# Antibody variants against a RelE/ParE family toxin

The target was a bacterial type II toxin-antitoxin system RelE/ParE family toxin: MKKIRAVFYKTTGGIEPVREFLKEHSAPDKRIVGADIATVEFGWPIGMPTCKPLGEGLWEVRSNISDGRIVRIIFCIINGQMILLHGFIKKDRKTPKVDLDLAKHRKKELQ

The starting antibody Fv, numbered sequentially along each chain, was: VH: EVTLKESGPALVKPTQTLTLTCTFSGFSLSNDDISVGWIRQPPGKALEWLANIWWNDSKIYNPSLKNRLTISKDTSKNQVVLTMTNMDPVDTATYYCARTYQWVPDVWGQGTMVTVSS VL: DIQMTQSPSSLSASVGDRVTITCLASEDLDDNVAWYQQKPGKAPKLLIYAADTLQSGVPSRFSGSGSGTDYTLTISSLQPEDFATYYCQQYYTLPLTFGGGTKVEIK

A model of the two together, with the target as the first chain:
């Protein structure tokens, strides 16, 4: 049974940025990302290597995909939902400020 | 203001079961990143993490002690309860409950000293 | 389990001194490190989390630094009220583990 349920953040215009981000990737890579999201859904609360706390109620799930790339998806948890706020690819260990600030903005809109 | 207070017996005999209650105020165990956990400290020694419980009743225990520990909550009373079976003199410690935010115990109770002796 | 080795185990310093305490982890922690101050008979108090982020209400003379396996707590100008034992804590993986502590005494 799922501990929390993943849902996509939706902009006021109806766009789901993480869904669109994932469509940019191959089917095998999307399966890896989907499996890691599912790991969080069934295993929450969970730590590294799968989930990193970012502070301010933000979390990051990481997926190792093809060509040594790491997909990073920032999410928050509200009312038992794992809301997927922002997705990006960076090899840098720290979450870039621009990506973190975007996720903070989207989380604030949900509140 | 966020506060937590531990309550329970100060003295326990070997083999008995210890039950500790954490009563907290200024926050609730609801749908966010907050959990309540227990940490102990033997006299003059380092801190040891025991267990945490989340709003959705998810529970995580220190593996070295998981067969002896049970954590539960009563959200209507703002309480978390820790039970530890088969107490031994080496379990003598101050027991703290703490609010935990994203795995960091950020607000601690004053602690309660539990002595295990015959 | 991730081992956290603090050094030194104790130190003596004068008011106004710069004090540096180190914590060595057995694995890369990706900055998932917190630091606590504990005075005798009291509960620990959170000083720093995420390796270098100062908790609200903590004096600016406290700072954290480091990366990977090596982390440092610095007190830039030691004050009489800083007389305490300091602990590092990792939250990279379970079980959560603490360092052995560094006792800071005033000379």
């Amino acid at each position: 049974m799922k501990k929390i349920r993943a849902v996509f953040y939706k902009t006021t215009g109806g766009i789901e940025p993480v869904r669109e981000f994932l469509k940019e990737h191959s089917a095998p890579d999307k399966r890896i990302v989907g499996a890691d999201i599912a790991t969080v859904e069934f295993g929450w609360p969970i730590g590294m290597p799968t989930c990193k706390p970012l502070g301010e109620g933000l979390w990051e799930v990481r997926s190792n995909i093809s060509d040594g790339r790491i997909v990073r998806i920032i999410f928050c948890i509200i009312n038992g939902q794992m809301i997927l706020l922002h997705g990006f690819i960076k090899k840098d260990r720290k979450t870039p400020k621009v990506d973190l600030d975007l996720a903070k903005h989207r989380k604030k809109e949900l509140q | 203001e966020v506060t937590l207070k531990e309550s329970g017996p100060a003295l326990v005999k070997p083999t008995q079961t210890l039950t500790l209650t954490c009563t907290f105020s200024g926050f609730s165990l609801s749908n966010d990143d907050i959990s309540v956990g227990w940490i102990r400290q033997p006299p003059g020694k380092a801190l040891e993490w025991l267990a945490n419980i989340w709003w959705n009743d998810s529970k995580i225990y220190n593996p070295s002690l998981k067969n002896r520990l049970t954590i539960s909550k009563d959200t209507s009373k703002n309480q978390v309860v820790l039970t530890m079976t088969n107490m031994d003199p080496v379990d003598t410690a101050t027991y703290y409950c703490a609010r935990t935010y994203q795995w960091v115990p950020d607000v601690w109770g004053q602690g309660t000293m539990v002595t295990v002796s015959s | 389990d991730i081992q956290m080795t603090q050094s030194p185990s104790s130190l003596s310093a004068s008011v106004g001194d710069r004090v540096t305490i180190t914590c060595l982890a057995s694995e890369d922690l990706d900055d998932n490190v917190a630091w606590y101050q504990q005075k005798p008979g009291k509960a620990p108090k959170l000083l720093i989390y995420a390796a270098d982020t100062l908790q609200s209400g903590v004096p600016s003379r406290f700072s954290g630094s480091g990366s990977g396996t090596d982390y440092t707590l610095t007190i830039s100008s030691l004050q009489p009220e800083d007389f305490a034992t300091y602990y590092c804590q990792q939250y990279y993986t379970l079980p959560l583990t603490f360092g052995g502590g560094t006792k800071v005494e005033i000379k």

Every structure here was computed, and every binding outcome was judged from those models rather than measured.

1. The first step combined VH D32E/VL D30E, and predicted binding was stronger. VH Asp32, in CDR-H1, had only grazed the toxin's Ile77. The longer glutamate packed against Ile77 and Ile78 and hydrogen-bonded to the backbone of Asn79 and Gly80. In CDR-L1, VL Glu30 kept the aspartate's salt bridges to toxin Lys52 and Arg62 and added a hydrogen bond from its own backbone to Lys52. VL Thr93 also gained a bond to the backbone of toxin Met48. Extra reach plausibly helped, although neither change was tested alone. This variant became the template, the design on which further changes were made.

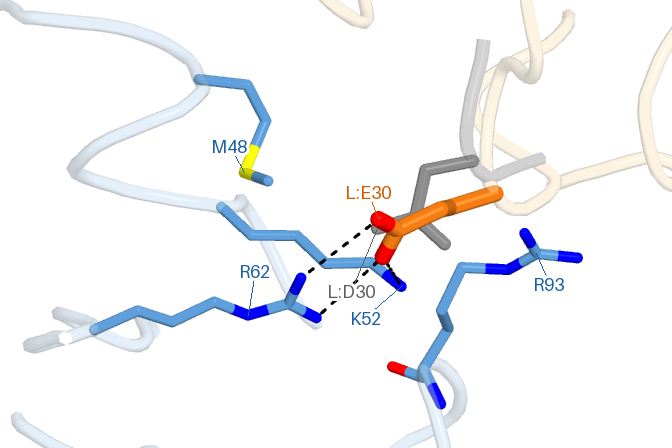
VL D30E is shown with the old side chain in gray, the new one in orange, and toxin Met48, Lys52, Arg62 and Arg93 in blue. Only one of the repeated predictions is pictured each time, with dashes for its possible hydrogen bonds; the text counts only contacts that most of the models share.

2. VH S58F made predicted binding much weaker. The small serine in CDR-H2 had hydrogen-bonded to the backbone of toxin Trp44. Phenylalanine has no hydroxyl and needs far more room, so it may have fitted poorly so close to the toxin's main chain. The complex could not be modelled reliably, however, leaving its new contacts unknown. The template kept serine.

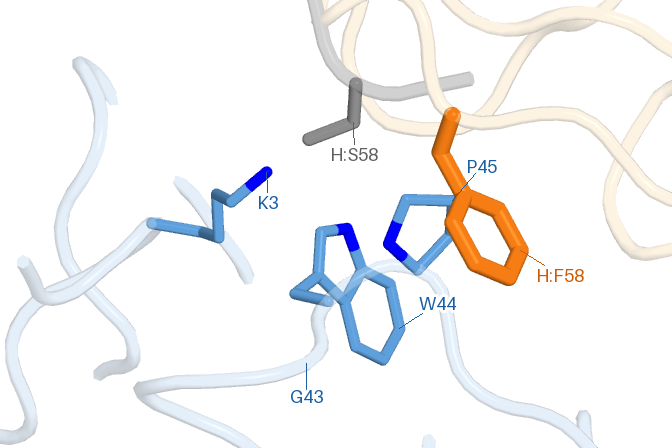
VH S58F is shown with toxin Lys3, Gly43, Trp44 and Pro45.

3. With VL D28Q, predicted binding was essentially unchanged. The aspartate in CDR-L1 had formed a salt bridge with toxin Arg93, whereas the neutral glutamine only brushed that residue. This particular charge pair apparently contributed little, as can happen when water competes for both partners. The change was not carried forward.

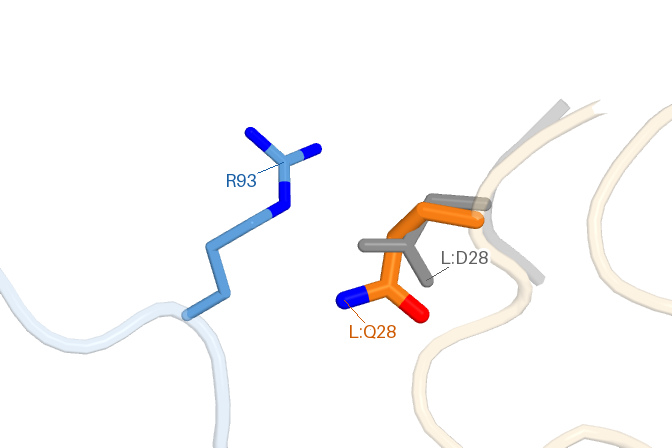
VL D28Q appears beside toxin Arg93.

4. The next step, VL E30W, gave far weaker predicted binding. Glutamate had sat among the toxin's Lys52, Arg62 and Arg93, a basic cluster well suited to a carboxylate. No trustworthy arrangement emerged for the tryptophan variant, so lost charge pairing and excess bulk were only likely explanations. VL Glu30 stayed.

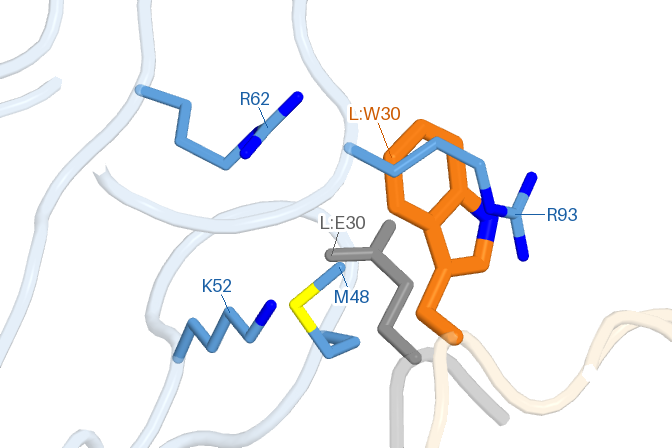
VL E30W is drawn with toxin Met48, Lys52, Arg62 and Arg93.

5. Predicted binding weakened with VH Q102E/VL N32P. VH Gln102, in CDR-H3, had hydrogen-bonded along the toxin backbone at Gly55, Glu56, Gly57 and Leu58. Glutamate kept much of this network but lost the bond to Glu56 and the packing against Pro53. An amide can both donate and accept hydrogen bonds while a carboxylate only accepts, which may have mattered here. Meanwhile, proline at VL 32 gave up the asparagine's faint contact with toxin Lys52 and Pro53. Either change could have been responsible, and both were dropped.

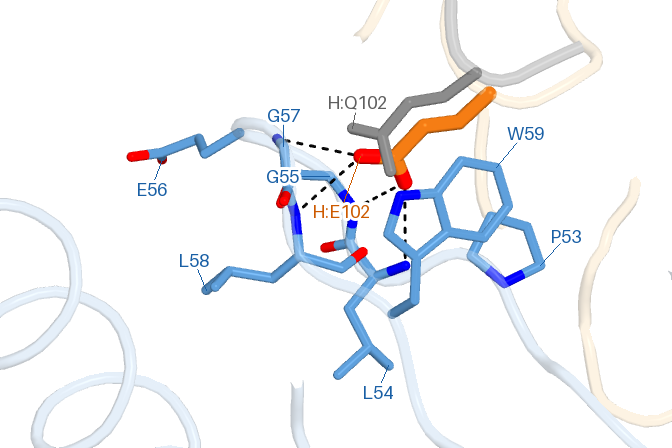
VH Q102E is shown along the toxin segment from Pro53 to Trp59.

6. VL N32I strengthened predicted binding. Where asparagine had scarcely reached toxin Lys52 and Pro53, isoleucine packed against both. A proline ring and the hydrocarbon stem of a lysine offer a nonpolar surface, which the branched hydrophobic side chain probably covered better. The change entered the template.

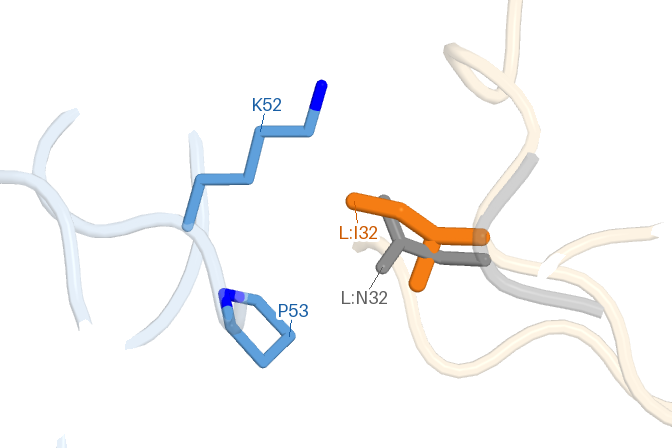
VL N32I appears with toxin Lys52 and Pro53.

7. After VH D33F, predicted binding was weaker. The aspartate in CDR-H1 had rested against toxin Gly57 and hydrogen-bonded to Trp59. Phenylalanine preserved the Gly57 contact but lost the bond. This suggested that a partner for the tryptophan's indole NH was worth more here than added aromatic surface, and the template retained aspartate.

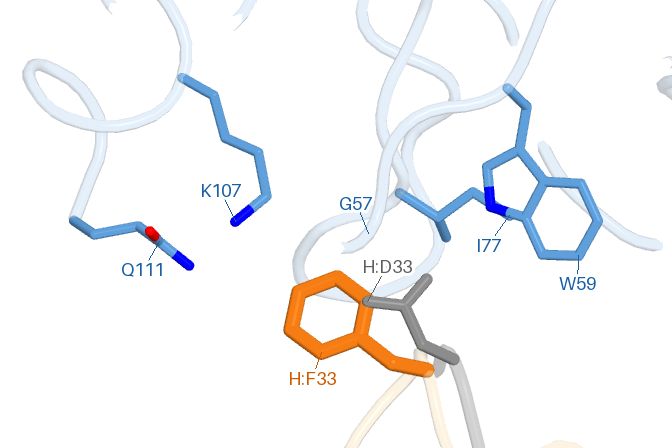
VH D33F is drawn with toxin Gly57, Trp59, Ile77, Lys107 and Gln111.

8. VH E32L left predicted binding about level. Leucine still packed against toxin Ile77, but the Ile78 contact and the backbone bonds to Asn79 and Gly80 disappeared. VH Trp55 also lost its packing against toxin Ile4 and Ile77, and VH Asn56 its bond to the backbone of toxin Lys3. The contacts did not explain why these losses cost so little, and the result cautioned against crediting the first step to the glutamate's hydrogen bonds. VH Glu32 remained in the template.

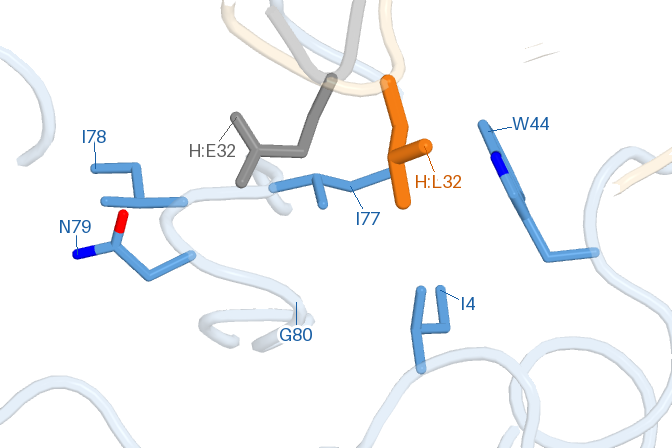
VH E32L is shown with toxin Ile4, Trp44 and Ile77 through Gly80.

9. The pair VH S58P/VL D31I weakened predicted binding sharply. Proline lay against toxin Trp44 and Pro45 but lacked the serine's bond to the Trp44 backbone. Isoleucine in CDR-L1 made no lasting contact, whereas aspartate had formed a salt bridge with toxin Lys94. VH Trp55 also traded toxin Ile4 and Ile77 for Gly80. The new packing seemed a poor substitute for the polar interactions, though the cost could not be divided between the changes. Neither was kept.

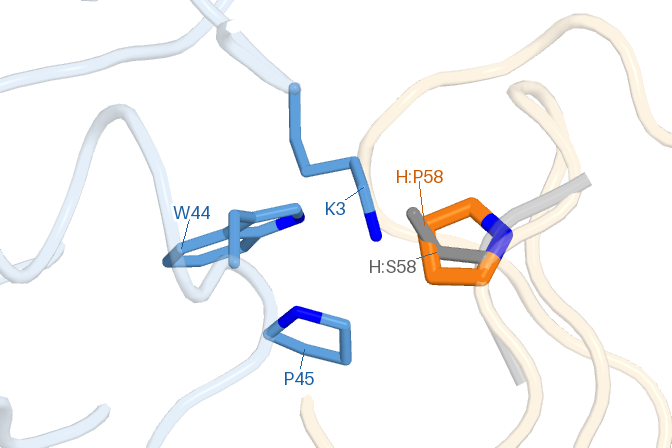
VH S58P appears with toxin Lys3, Trp44 and Pro45.

10. Predicted binding was stronger with VH I60S. Isoleucine in CDR-H2 had packed against toxin Pro45, and serine hardly reached it, so the contacts alone did not account for the gain. A smaller, polar side chain may have eased crowding or better suited a partly exposed position. VH Ser60 joined the template.

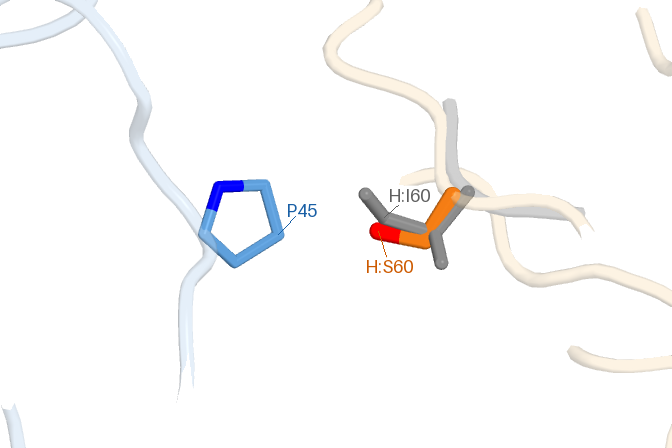
VH I60S is drawn beside toxin Pro45.

11. VL Y92L led to weaker predicted binding. The tyrosine in CDR-L3 had packed against toxin Met48, with a hydrogen bond joining their backbones. Leucine kept the packing but lost the bond, and VL Ile32 no longer packed against toxin Pro53. Since leucine has the same backbone groups, the aromatic side chain probably helped hold the loop in position. Tyrosine was retained.

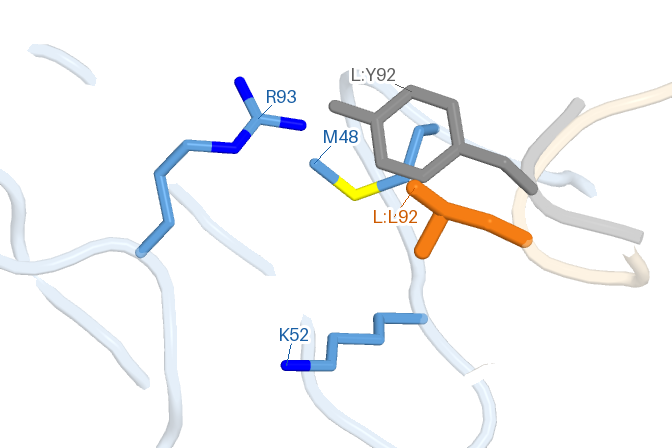
VL Y92L is shown with toxin Met48, Lys52 and Arg93.

12. With VH S58T/VL I32T, predicted binding held roughly steady. VH Thr58 packed against toxin Pro45 instead of bonding to the Trp44 backbone. VL Thr32 kept contact with toxin Lys52 but not Pro53, while the backbone of VL Glu30 picked up a bond to Lys52 that the current template lacked. Compact replacements thus seemed tolerable, at least together, and the serine's hydrogen bond did not appear indispensable. Opposing effects could also have cancelled. The template stayed as it was.

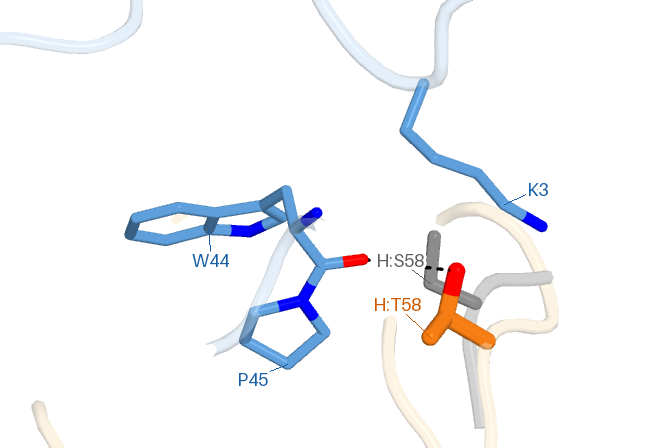
VH S58T is drawn with toxin Lys3, Trp44 and Pro45.

13. VL L94Y weakened predicted binding. Neither residue at this CDR-L3 position made persistent contact with the toxin, and VH Trp103 actually gained packing against toxin Trp44, Ile46 and Gly47. The contacts therefore offered no clear cause, although the larger ring may have disturbed neighboring antibody loops. The template kept leucine.

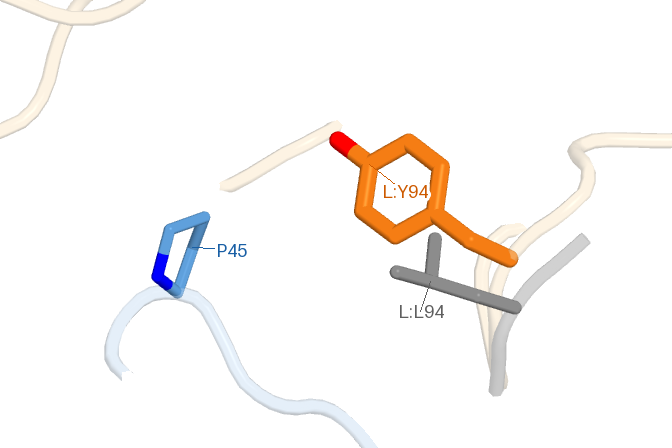
VL L94Y appears with toxin Pro45.

14. For VH S30N/VL I32Y, predicted binding came out weaker. VH 30, in CDR-H1, had no consistent toxin contact before or after. VL Tyr32 packed against toxin Lys52 and Pro53 and added a bond to the Pro53 backbone, while VH Trp103 and VL Tyr92 gained packing too. However, VH Gln102, now against toxin Pro53, lost its backbone bonds to Glu56 and Gly57 and its packing against Gly57. The tyrosine may have made local gains at the expense of CDR-H3, though its effect was not isolated. Both changes were set aside.

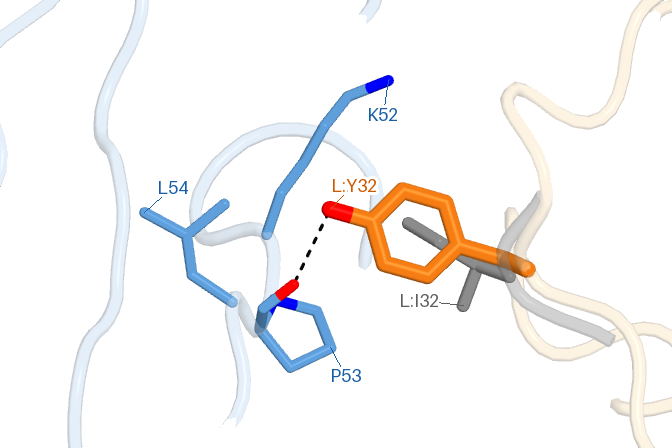
VL I32Y is shown with toxin Lys52, Pro53 and Leu54.

15. VH S58W/VL E30Y produced much weaker predicted binding. Tryptophan spread over toxin Lys3, Trp44 and Pro45 without the serine's hydrogen bond. Tyrosine merely skimmed toxin Lys52 and Arg93, where the template's glutamate had formed salt bridges with both and with Arg62. Bonds from VH Asn56 and VL Thr93 to the toxin backbone, at Lys3 and Met48 respectively, also vanished. The result echoed steps 2 and 4, in which an aromatic residue at either position alone was very costly. Neither change was adopted.

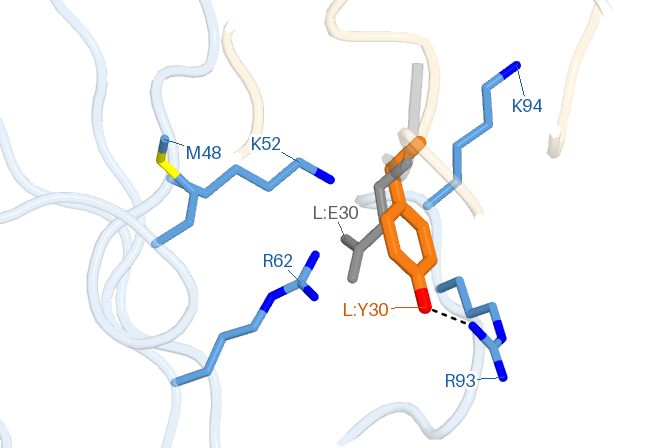
VL E30Y is drawn with toxin Met48, Lys52, Arg62, Arg93 and Lys94.

The best design overall was the template from step 10, carrying VH D32E/I60S and VL D30E/N32I. Its interface was modelled with confidence, and its predicted binding was much stronger than that of the starting antibody.

Its sequence was: VH: EVTLKESGPALVKPTQTLTLTCTFSGFSLSNEDISVGWIRQPPGKALEWLANIWWNDSKSYNPSLKNRLTISKDTSKNQVVLTMTNMDPVDTATYYCARTYQWVPDVWGQGTMVTVSS VL: DIQMTQSPSSLSASVGDRVTITCLASEDLEDIVAWYQQKPGKAPKLLIYAADTLQSGVPSRFSGSGSGTDYTLTISSLQPEDFATYYCQQYYTLPLTFGGGTKVEIK

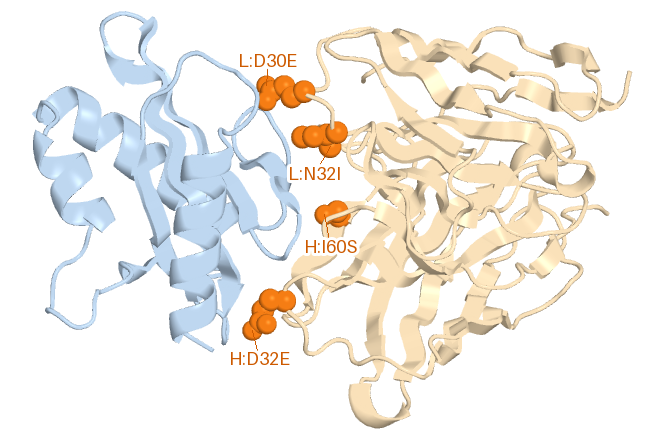
The whole final complex is shown with the toxin in pale blue, the antibody in pale orange, and the side chains that differ from the start as orange spheres.

On the VL side, the predictions favored an acid at position 30, facing toxin Lys52, Arg62 and Arg93, while the charge at VL 28 was dispensable. They favored a medium-sized nonpolar side chain at VL 32 against toxin Lys52 and Pro53, and tyrosine over leucine at VL 92 beside toxin Met48. VL Asp31, paired with toxin Lys94, seemed worth keeping, though it was never changed alone.

On the VH side, the preferred models had Asp33 bonding to toxin Trp59 and Gln102 following the toxin backbone from Gly55 to Leu58. Small residues suited VH 58 and 60, near toxin Trp44 and Pro45, and either glutamate or leucine served at VH 32 against toxin Ile77. VH Trp54, Trp55 and Trp103 supplied aromatic packing but were never varied. The predictions argued against aromatic replacements at VH 33, VH 58, VL 30 and VL 94 and, more tentatively, against changes that disturbed the hydrogen bonds of VH Gln102, even when they added contacts elsewhere.